# Changing a nanobody against a tick RING-domain protein

The starting design is a 119-residue nanobody that rests all three of its CDR loops on a RING-type domain-containing protein from Rhipicephalus.

Starting nanobody: QVQLQESGGGLVQAGGSLRLSCAASGITSSFDLAAWYRQTPGKQRERIAIIFARGSSLYVDSVKGRFTISRDDAKNTMYLQMNSLIPEDTAVYYCNLYLDEGGKYQQFWGRGTQVTVSS

Target: MNASGALRSLESFLPRRGYTYMLRGFNSPFLERRVVTFVSVMKSYYVCVICEAVAAKVWPLSCFHIVCDFCRNSLIGNLTDSVLRDGEALDETVLTGHSAVCPADSAPFKLDNLYIEPGDLSYLECELVLCLHADSGCRFVGQLRYLEYHYYNDCPFVPRIGYRSEDI

A model of the two together, with the target as the first chain:
């Protein structure tokens, strides 16, 4: 636990650092495709292996890398239109075999795994994030689930009037 | 060095139950992901259950409702409770653990344990 008050004073003098990701699959229009800065680096099983978004809904591949719903749908769509191979010969049975390879490590996986219920990582809303205006000096550090409320109600760097069309 | 110790396999009558354990040693923190696989002769190894760091889990349809994966982070141990066993569950069962340290994946496999379900 940080020392109260004194540590907050020190933090106000230091630039905040974090790890920036786009979000997908959270049940929030505010968060969807939003670029957000997390306090800690996100574990690989929270991060889509294709688009590198932090995802609340994930499909684990055989190698335990994950894909988000957007990339899952793209993989399924691409394979219904064409067949992807990596270093293996294909024939007509492989074309209907519903297999692909992980782009990070070339490990094979069956597409049947992409038709199952996704892993629910909605608890990622408890992860600590910075305000969208941290670079402007906002000191908010809080759970992702509170970011929208802070942004619209408490952030001193969000103009309530006069900057709507150019707001970040 | 990470080592996996599986236990709990064996012969069981149809309708019976078994509990498999996979204890990990040589890790400094809790494992990130864990899974149970099974393999019958002549077939590819199948992942049947996976459990995430915070305890959510996924199952293939053939075991859903009968098998339960769980973890005990204090003991660095993963379990598979197998109920209502049928002869089609006969296989070698493997545990598989993943660690993600600084973005580098390391995967560890157990040696497998035989489960045989007799009618």
């Amino acid at each position: 636990m940080n020392a109260s008050g004194a540590l907050r004073s020190l933090e106000s003098f230091l630039p905040r650092r974090g790890y920036t990701y786009m979000l997908r699959g959270f049940n929030s229009p505010f968060l969807e495709r939003r670029v957000v800065t997390f306090v800690s680096v996100m574990k690989s099983y929270y991060v889509c292996v294709i688009c590198e978004a932090v995802a609340a809904k994930v499909w684990p591949l055989s190698c335990f890398h994950i894909v988000c719903d957007f990339c899952r749908n793209s993989l399924i769509g691409n394979l219904t239109d064409s067949v992807l191979r990596d270093g293996e010969a294909l024939d007509e049975t492989v074309l209907t075999g519903h297999s692909a390879v992980c782009p990070a490590d070339s490990a094979p996986f069956k597409l049947d795994n992409l038709y199952i219920e996704p892993g629910d990582l909605s608890y990622l809303e408890c992860e600590l994030v910075l305000c969208l205006h941290a670079d402007s000096g906002c000191r908010f550090v809080g759970q992702l689930r509170y970011l929208e409320y802070h942004y619209y109600n408490d952030c001193p760097f969000v103009p309530r009037i006069g900057y709507r069309s150019e707001d970040i | 060095q990470v080592q996996l110790q599986e236990s709990g396999g064996g012969l069981v009558q149809a309708g019976g139950s078994l509990r498999l354990s996979c204890a990990a040693s040589g890790i400094t923190s809790s494992f990130d992901l864990a899974a149970w696989y099974r393999q019958t002769p002549g077939k590819q190894r199948e992942r049947i259950a996976i459990i995430f760091a915070r305890g959510s889990s996924l199952y293939v349809d053939s075991v859903k409702g009968r098998f339960t994966i769980s973890r005990d982070d204090a003991k660095n141990t993963m379990y598979l409770q197998m109920n209502s066993l049928i002869p089609e569950d006969t296989a070698v069962y493997y545990c598989n653990l993943y660690l993600d340290e600084g973005g580098k994946y390391q995967q560890f496999w157990g040696r497998g344990t035989q489960v045989t379900v007799s009618s």

All structures and binding effects here are computed; none has been measured. Numbering is sequential along each chain, not an antibody scheme.

The nanobody's CDR1 and CDR3 meet the target's K43–Y45 loop and its strand around F64. CDR2 reaches across the target's V58 and P60 toward P118–E127, while the nanobody's framework R47 hydrogen-bonds to the backbone of target P60 and L61.

Each mutant is made from the reference, the best design so far, which is initially the starting one. All changes are in the nanobody.

## 1. Y98R/Y105Q

In CDR3, Y98 packs against target C63 and F64, and Y105 against S44 and H65; both also form hydrogen bonds. True or false: Y98R/Y105Q is predicted to favor binding.

False; it fares far worse, with no reliable pose. Replacing both rings with flexible polar chains probably leaves target F64 poorly covered, though neither change is tested alone.

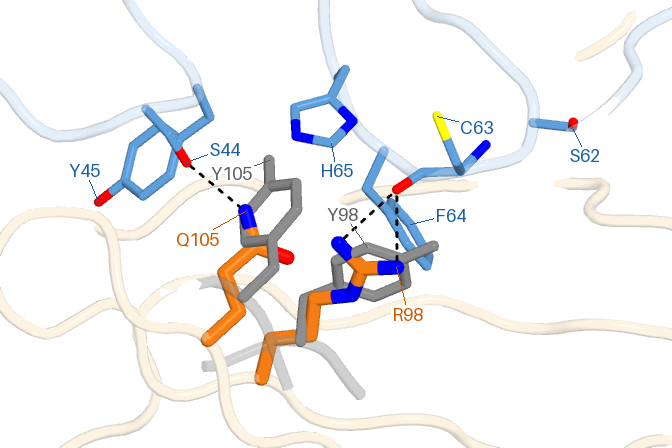
Y98R/Y105Q near target S44, C63, F64 and H65, with old side chains gray, new ones orange and target residues blue. Each close-up shows one of several predicted models, with close polar atoms joined by dashes; a bond that most other predictions lack is treated as absent in the text.

## 2. D100E/Q107I

CDR3's D100 hydrogen-bonds to target K43 and S44, while Q107 has no steady partner. Does D100E/Q107I improve predicted binding?

Yes, and it becomes the reference. E100 keeps the same contacts, and I107 finds no lasting ones. The nanobody's F52 gains target P60, while its R47 leaves F64. These small shifts do not clearly explain the gain.

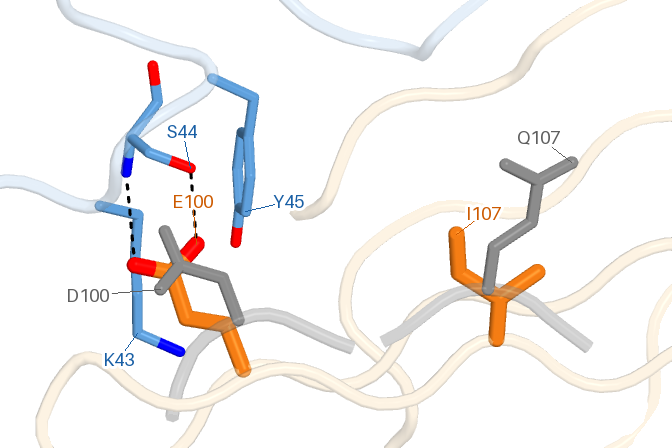
D100E/Q107I with target K43, S44 and Y45.

## 3. A35V/S56N

CDR1's A35 touches target F64, and CDR2's S56 hydrogen-bonds to the backbone of target D120. Where does A35V/S56N land in predicted binding?

Below the reference. Both contacts survive and the nanobody's L58 picks up target E117, but its I50 loses F64. The bulkier valine may crowd that ring, although the asparagine could also be responsible.

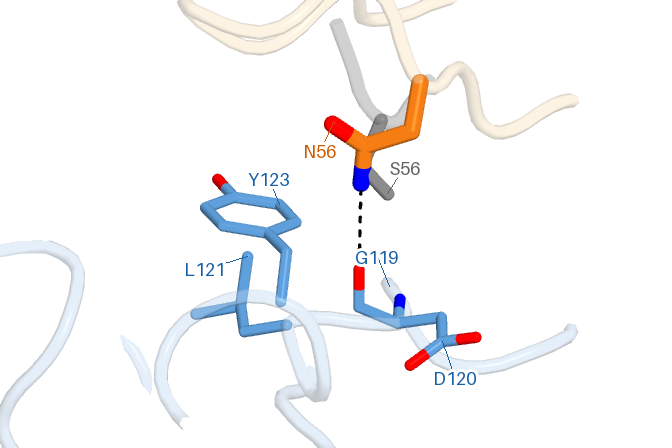
S56N beside target G119, D120 and L121.

## 4. F52S/Y98V

CDR2's F52 covers target V58, P60 and L121. In this reference, Y98 packs against target Y45 and F64 and hydrogen-bonds to S44. Would F52S/Y98V be expected to hurt binding?

Yes, severely, and no convincing pose emerges. Shrinking both aromatics probably leaves gaps over two hydrophobic patches at once.

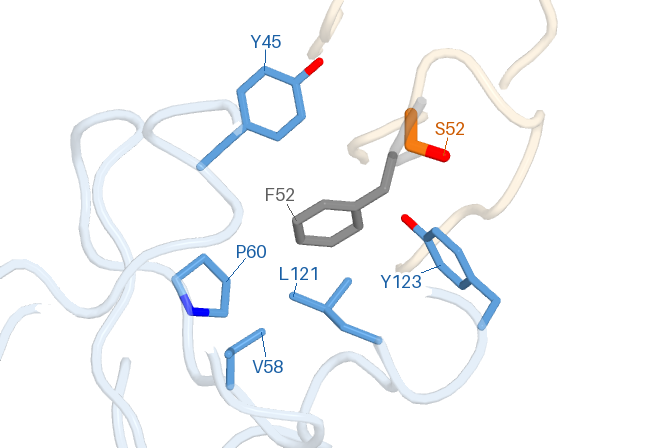
F52S near target V58, P60 and L121.

## 5. L33P

CDR1's L33 lies against target Y45 and F64. True or false: L33P should favor binding in the model.

False; it falls far below the reference and cannot be placed with confidence. Proline lacks leucine's reach and has no backbone NH, so it may both lose the packing and distort CDR1.

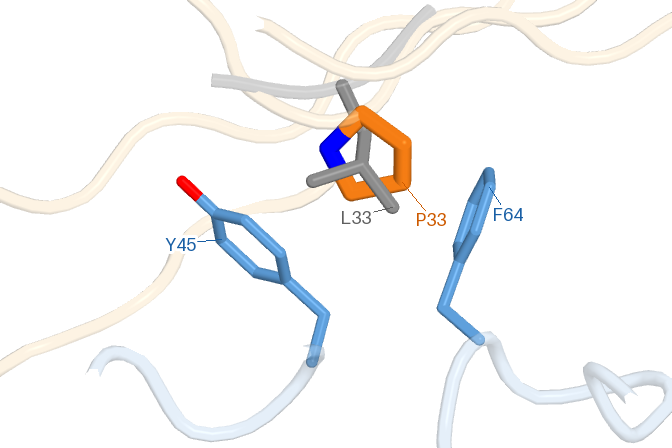
L33P laid onto the earlier design's pose, beside target Y45 and F64.

## 6. L33I/Y98I

The nanobody's L33 and Y98 both touch target Y45 and F64. Is L33I/Y98I a predicted improvement?

No, it is a large regression. I33 keeps both partners, but I98 retains only F64, and the nanobody's F52 loses target P60. Isoleucine branches right next to the backbone, a shape that may fit poorly here despite being hydrophobic.

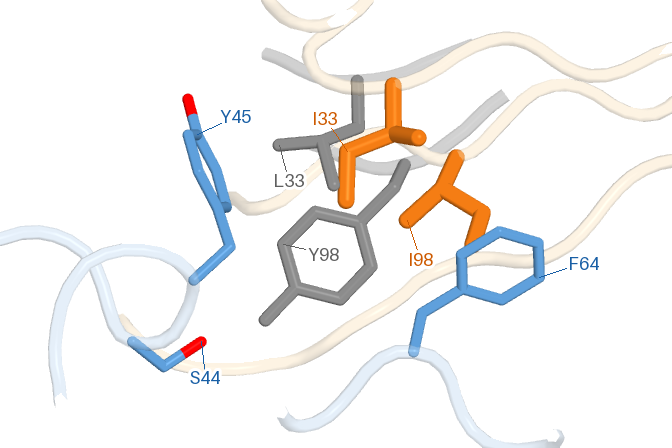
L33I/Y98I with target S44, Y45 and F64.

## 7. D32R

CDR1's D32 forms a salt bridge with target K43, and both hydrogen-bonds to and packs against Y45. Where does the prediction put D32R?

Far below the reference, without a dependable pose. Reversing the charge sets a long, positive side chain beside the target's lysine, probably turning attraction into repulsion.

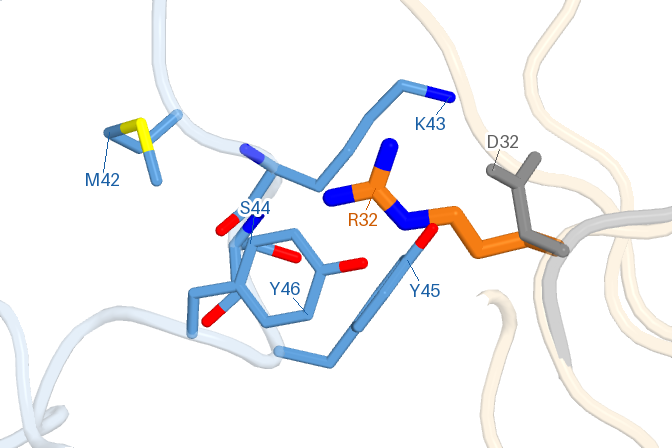
D32R laid onto the earlier design's pose, near target K43 and Y45.

## 8. D32S/L58E

The nanobody's D32 pairs with target K43, while L58 in CDR2 rests on target P60, P118 and G119. Is D32S/L58E predicted to hurt binding?

Yes, badly; the model finds no trustworthy arrangement. Serine cannot form the salt bridge, and glutamate brings charge onto a largely nonpolar surface. Either could account for the loss.

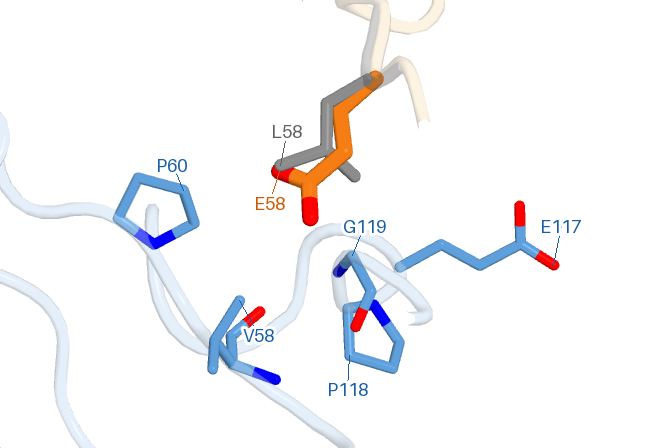
L58E laid onto the earlier design's pose, near target P60, P118 and G119.

## 9. Y98L

The nanobody's Y98 offers its ring to target Y45 and F64 and a hydrogen bond to S44. True or false: Y98L is predicted to favor binding.

True, by a wide margin, and it becomes the reference. L98 gives up the hydrogen bond but keeps both aromatic partners. The nanobody's Y105 gains packing against target S44 and a hydrogen bond to the C63 backbone, and its F52 reaches G119. Leucine, smaller than tyrosine and branching farther out than isoleucine, seems to fit the two rings while letting its neighbors settle.

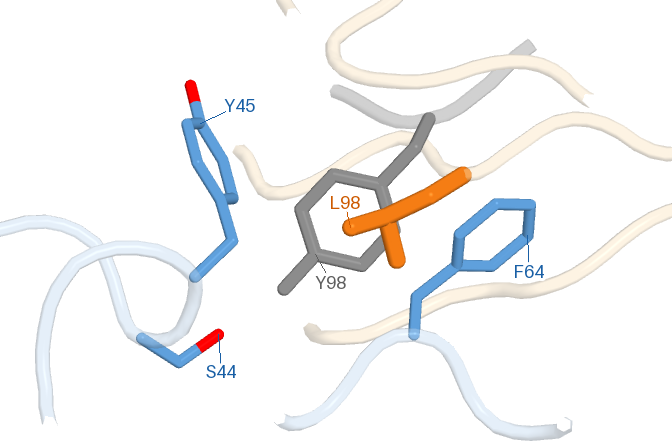
Y98L with target S44, Y45 and F64.

## 10. A53P/Y105R

CDR2's A53 touches target Y45. The nanobody's Y105 packs against target S44 and H65 and hydrogen-bonds to the backbone of C63 and H65. Does A53P/Y105R improve computed binding?

Yes, and both changes carry forward in the new reference. P53 stays on target Y45, and the nanobody's F52 joins it there, leaving G119. R105 hydrogen-bonds to target S44 and the C63 backbone while still lying against H65. Proline may stiffen CDR2, and arginine's long chain and donor groups may suit this polar edge; their shares cannot be separated.

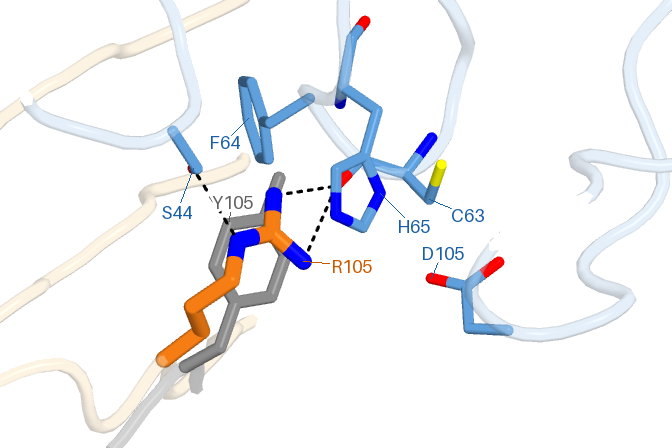
Y105R among target S44, C63, H65 and D105.

## 11. L33R/A35Y

In CDR1, L33 contacts target Y45 and F64, and A35 also meets F64. Where is L33R/A35Y expected to land?

Far below the reference, with no credible pose. Arginine likely buries a charge at the hydrophobic center, and tyrosine may overfill a space suited to a methyl group.

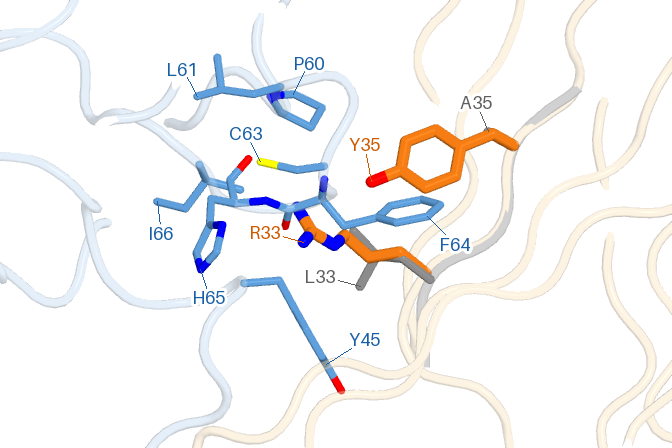
L33R/A35Y laid onto the earlier design's pose, near target Y45, P60 and F64.

## 12. P53L/L98I

The nanobody's P53 and L98 both touch target Y45, and L98 also touches F64. Would P53L/L98I hurt predicted binding?

Yes, greatly. L53 only grazes target Y45 and Y46, and I98 holds F64 alone. The nanobody's Y37 and R47 gain F64, but its N96 loses that ring, R47 loses packing on P60, and L58 loses I116. A looser hold on target Y45 is a plausible cause.

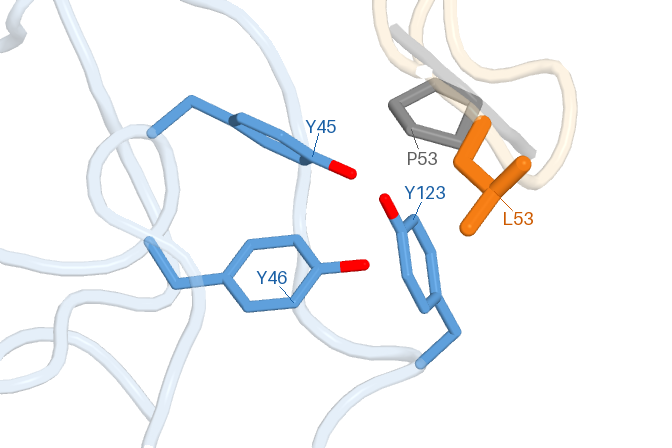
P53L beside target Y45, Y46 and Y123.

## 13. L58F/L98W

The nanobody's L58 spans target P60, I116, P118 and G119, while its L98 bridges Y45 and F64. True or false: L58F/L98W favors modelled binding.

False; it is much worse. F58 misses target I116, and W98 trades Y45 for C63. The nanobody's I107, which in the reference touches target C63 and F64, loses both, while its Y37 and R47 gain F64. The larger rings probably force their neighbors into a poorer fit.

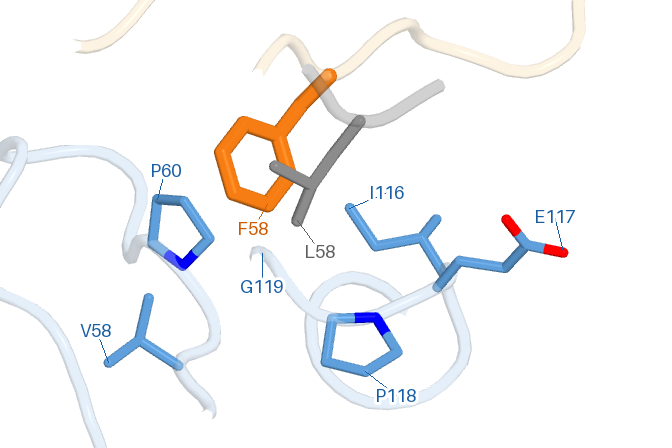
L58F near target P60, I116, P118 and G119.

## 14. R54K/L58I

CDR2's R54 lies against target Y123 and forms a salt bridge with E127; L58 covers the patch around target P118. Is R54K/L58I an improvement in predicted binding?

No, it is neither better nor worse, so the reference stays. I58 keeps all of leucine's partners, and K54 keeps Y123 without the salt bridge. Preserved packing appears to be enough.

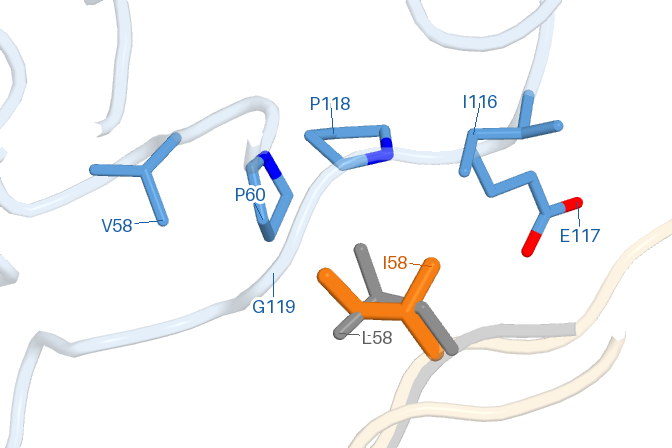
L58I near target P60, I116, P118 and G119.

## 15. L98V/E100Y

The nanobody's L98 touches target Y45 and F64, and its E100 hydrogen-bonds to K43 and S44. Where does L98V/E100Y land in the prediction?

Far below the reference. V98 loses target Y45. Y100 reaches that ring and still bonds to S44, but drops the backbone hydrogen bond to K43. The nanobody's R105 also loses S44 and its I107 loses C63 and F64, though P53 gains a backbone bond to Y123. A shorter side chain at 98 and the lost negative charge near target K43 may both contribute.

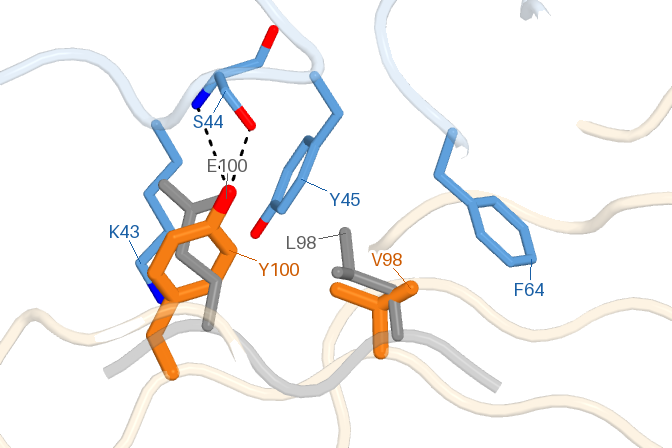
L98V/E100Y with target K43, S44, Y45 and F64.

## 16. R54Q

The nanobody's R54 contacts target Y123 and pairs with E127. Would R54Q be expected to hurt binding?

No, it is about level, and the reference is retained. Q54 keeps Y123 and loses the salt bridge, which suggests that this charge pair adds little, perhaps because water competes for it.

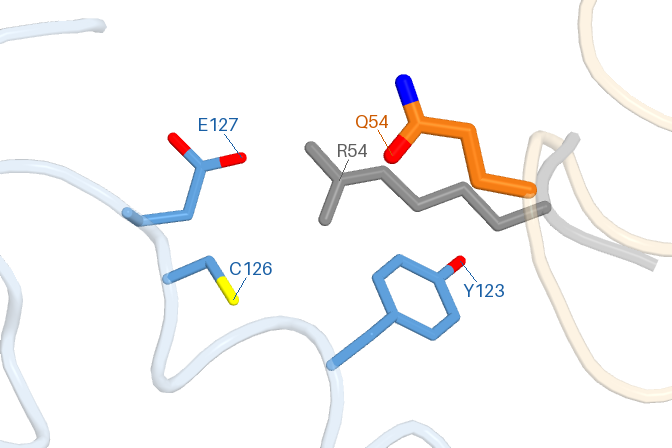
R54Q beside target Y123, C126 and E127.

## What this target wants

The best design is mutant 10, which carries A53P/Y98L/D100E/Y105R/Q107I. Its interface is confidently modelled, and its predicted binding is far better than the start's.

Final nanobody: QVQLQESGGGLVQAGGSLRLSCAASGITSSFDLAAWYRQTPGKQRERIAIIFPRGSSLYVDSVKGRFTISRDDAKNTMYLQMNSLIPEDTAVYYCNLLLEEGGKRQIFWGRGTQVTVSS

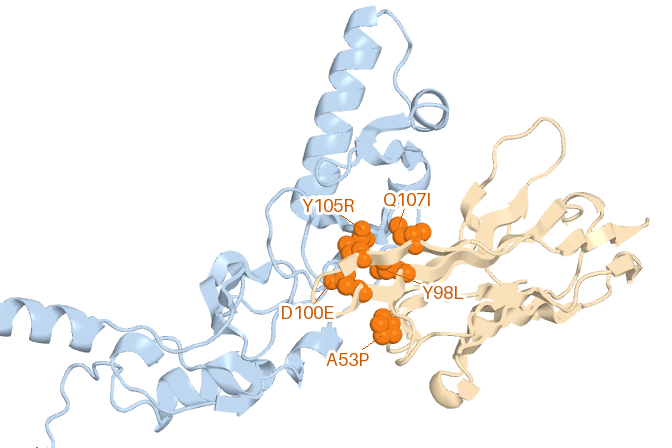
The final complex, target pale blue and nanobody pale orange, with side chains that differ from the start as orange spheres.

The predictions favor a close hydrophobic fit around target Y45 and F64, with leucines at nanobody positions 33 and 98 touching both rings and a small alanine at 35. Y98L is the one gain traced to a single change. Mutants with isoleucine, valine, tryptophan or arginine at 98 all fare far worse, though each carries a second change.

At the target's K43–S44 edge, they favor the acidic D32 and E100, with R105 donating hydrogen bonds nearby. In CDR2, they favor an aromatic F52 over target V58, P60 and L121, a compact P53 against Y45, and leucine or isoleucine at 58. Position 54 tolerates arginine, lysine or glutamine, all of which lie against target Y123.

They argue clearly against proline at nanobody position 33 and arginine at 32. Less certainly, since the evidence comes from paired changes, they discourage added bulk or charge around target F64, a small polar residue at nanobody position 52, and an acid at 58.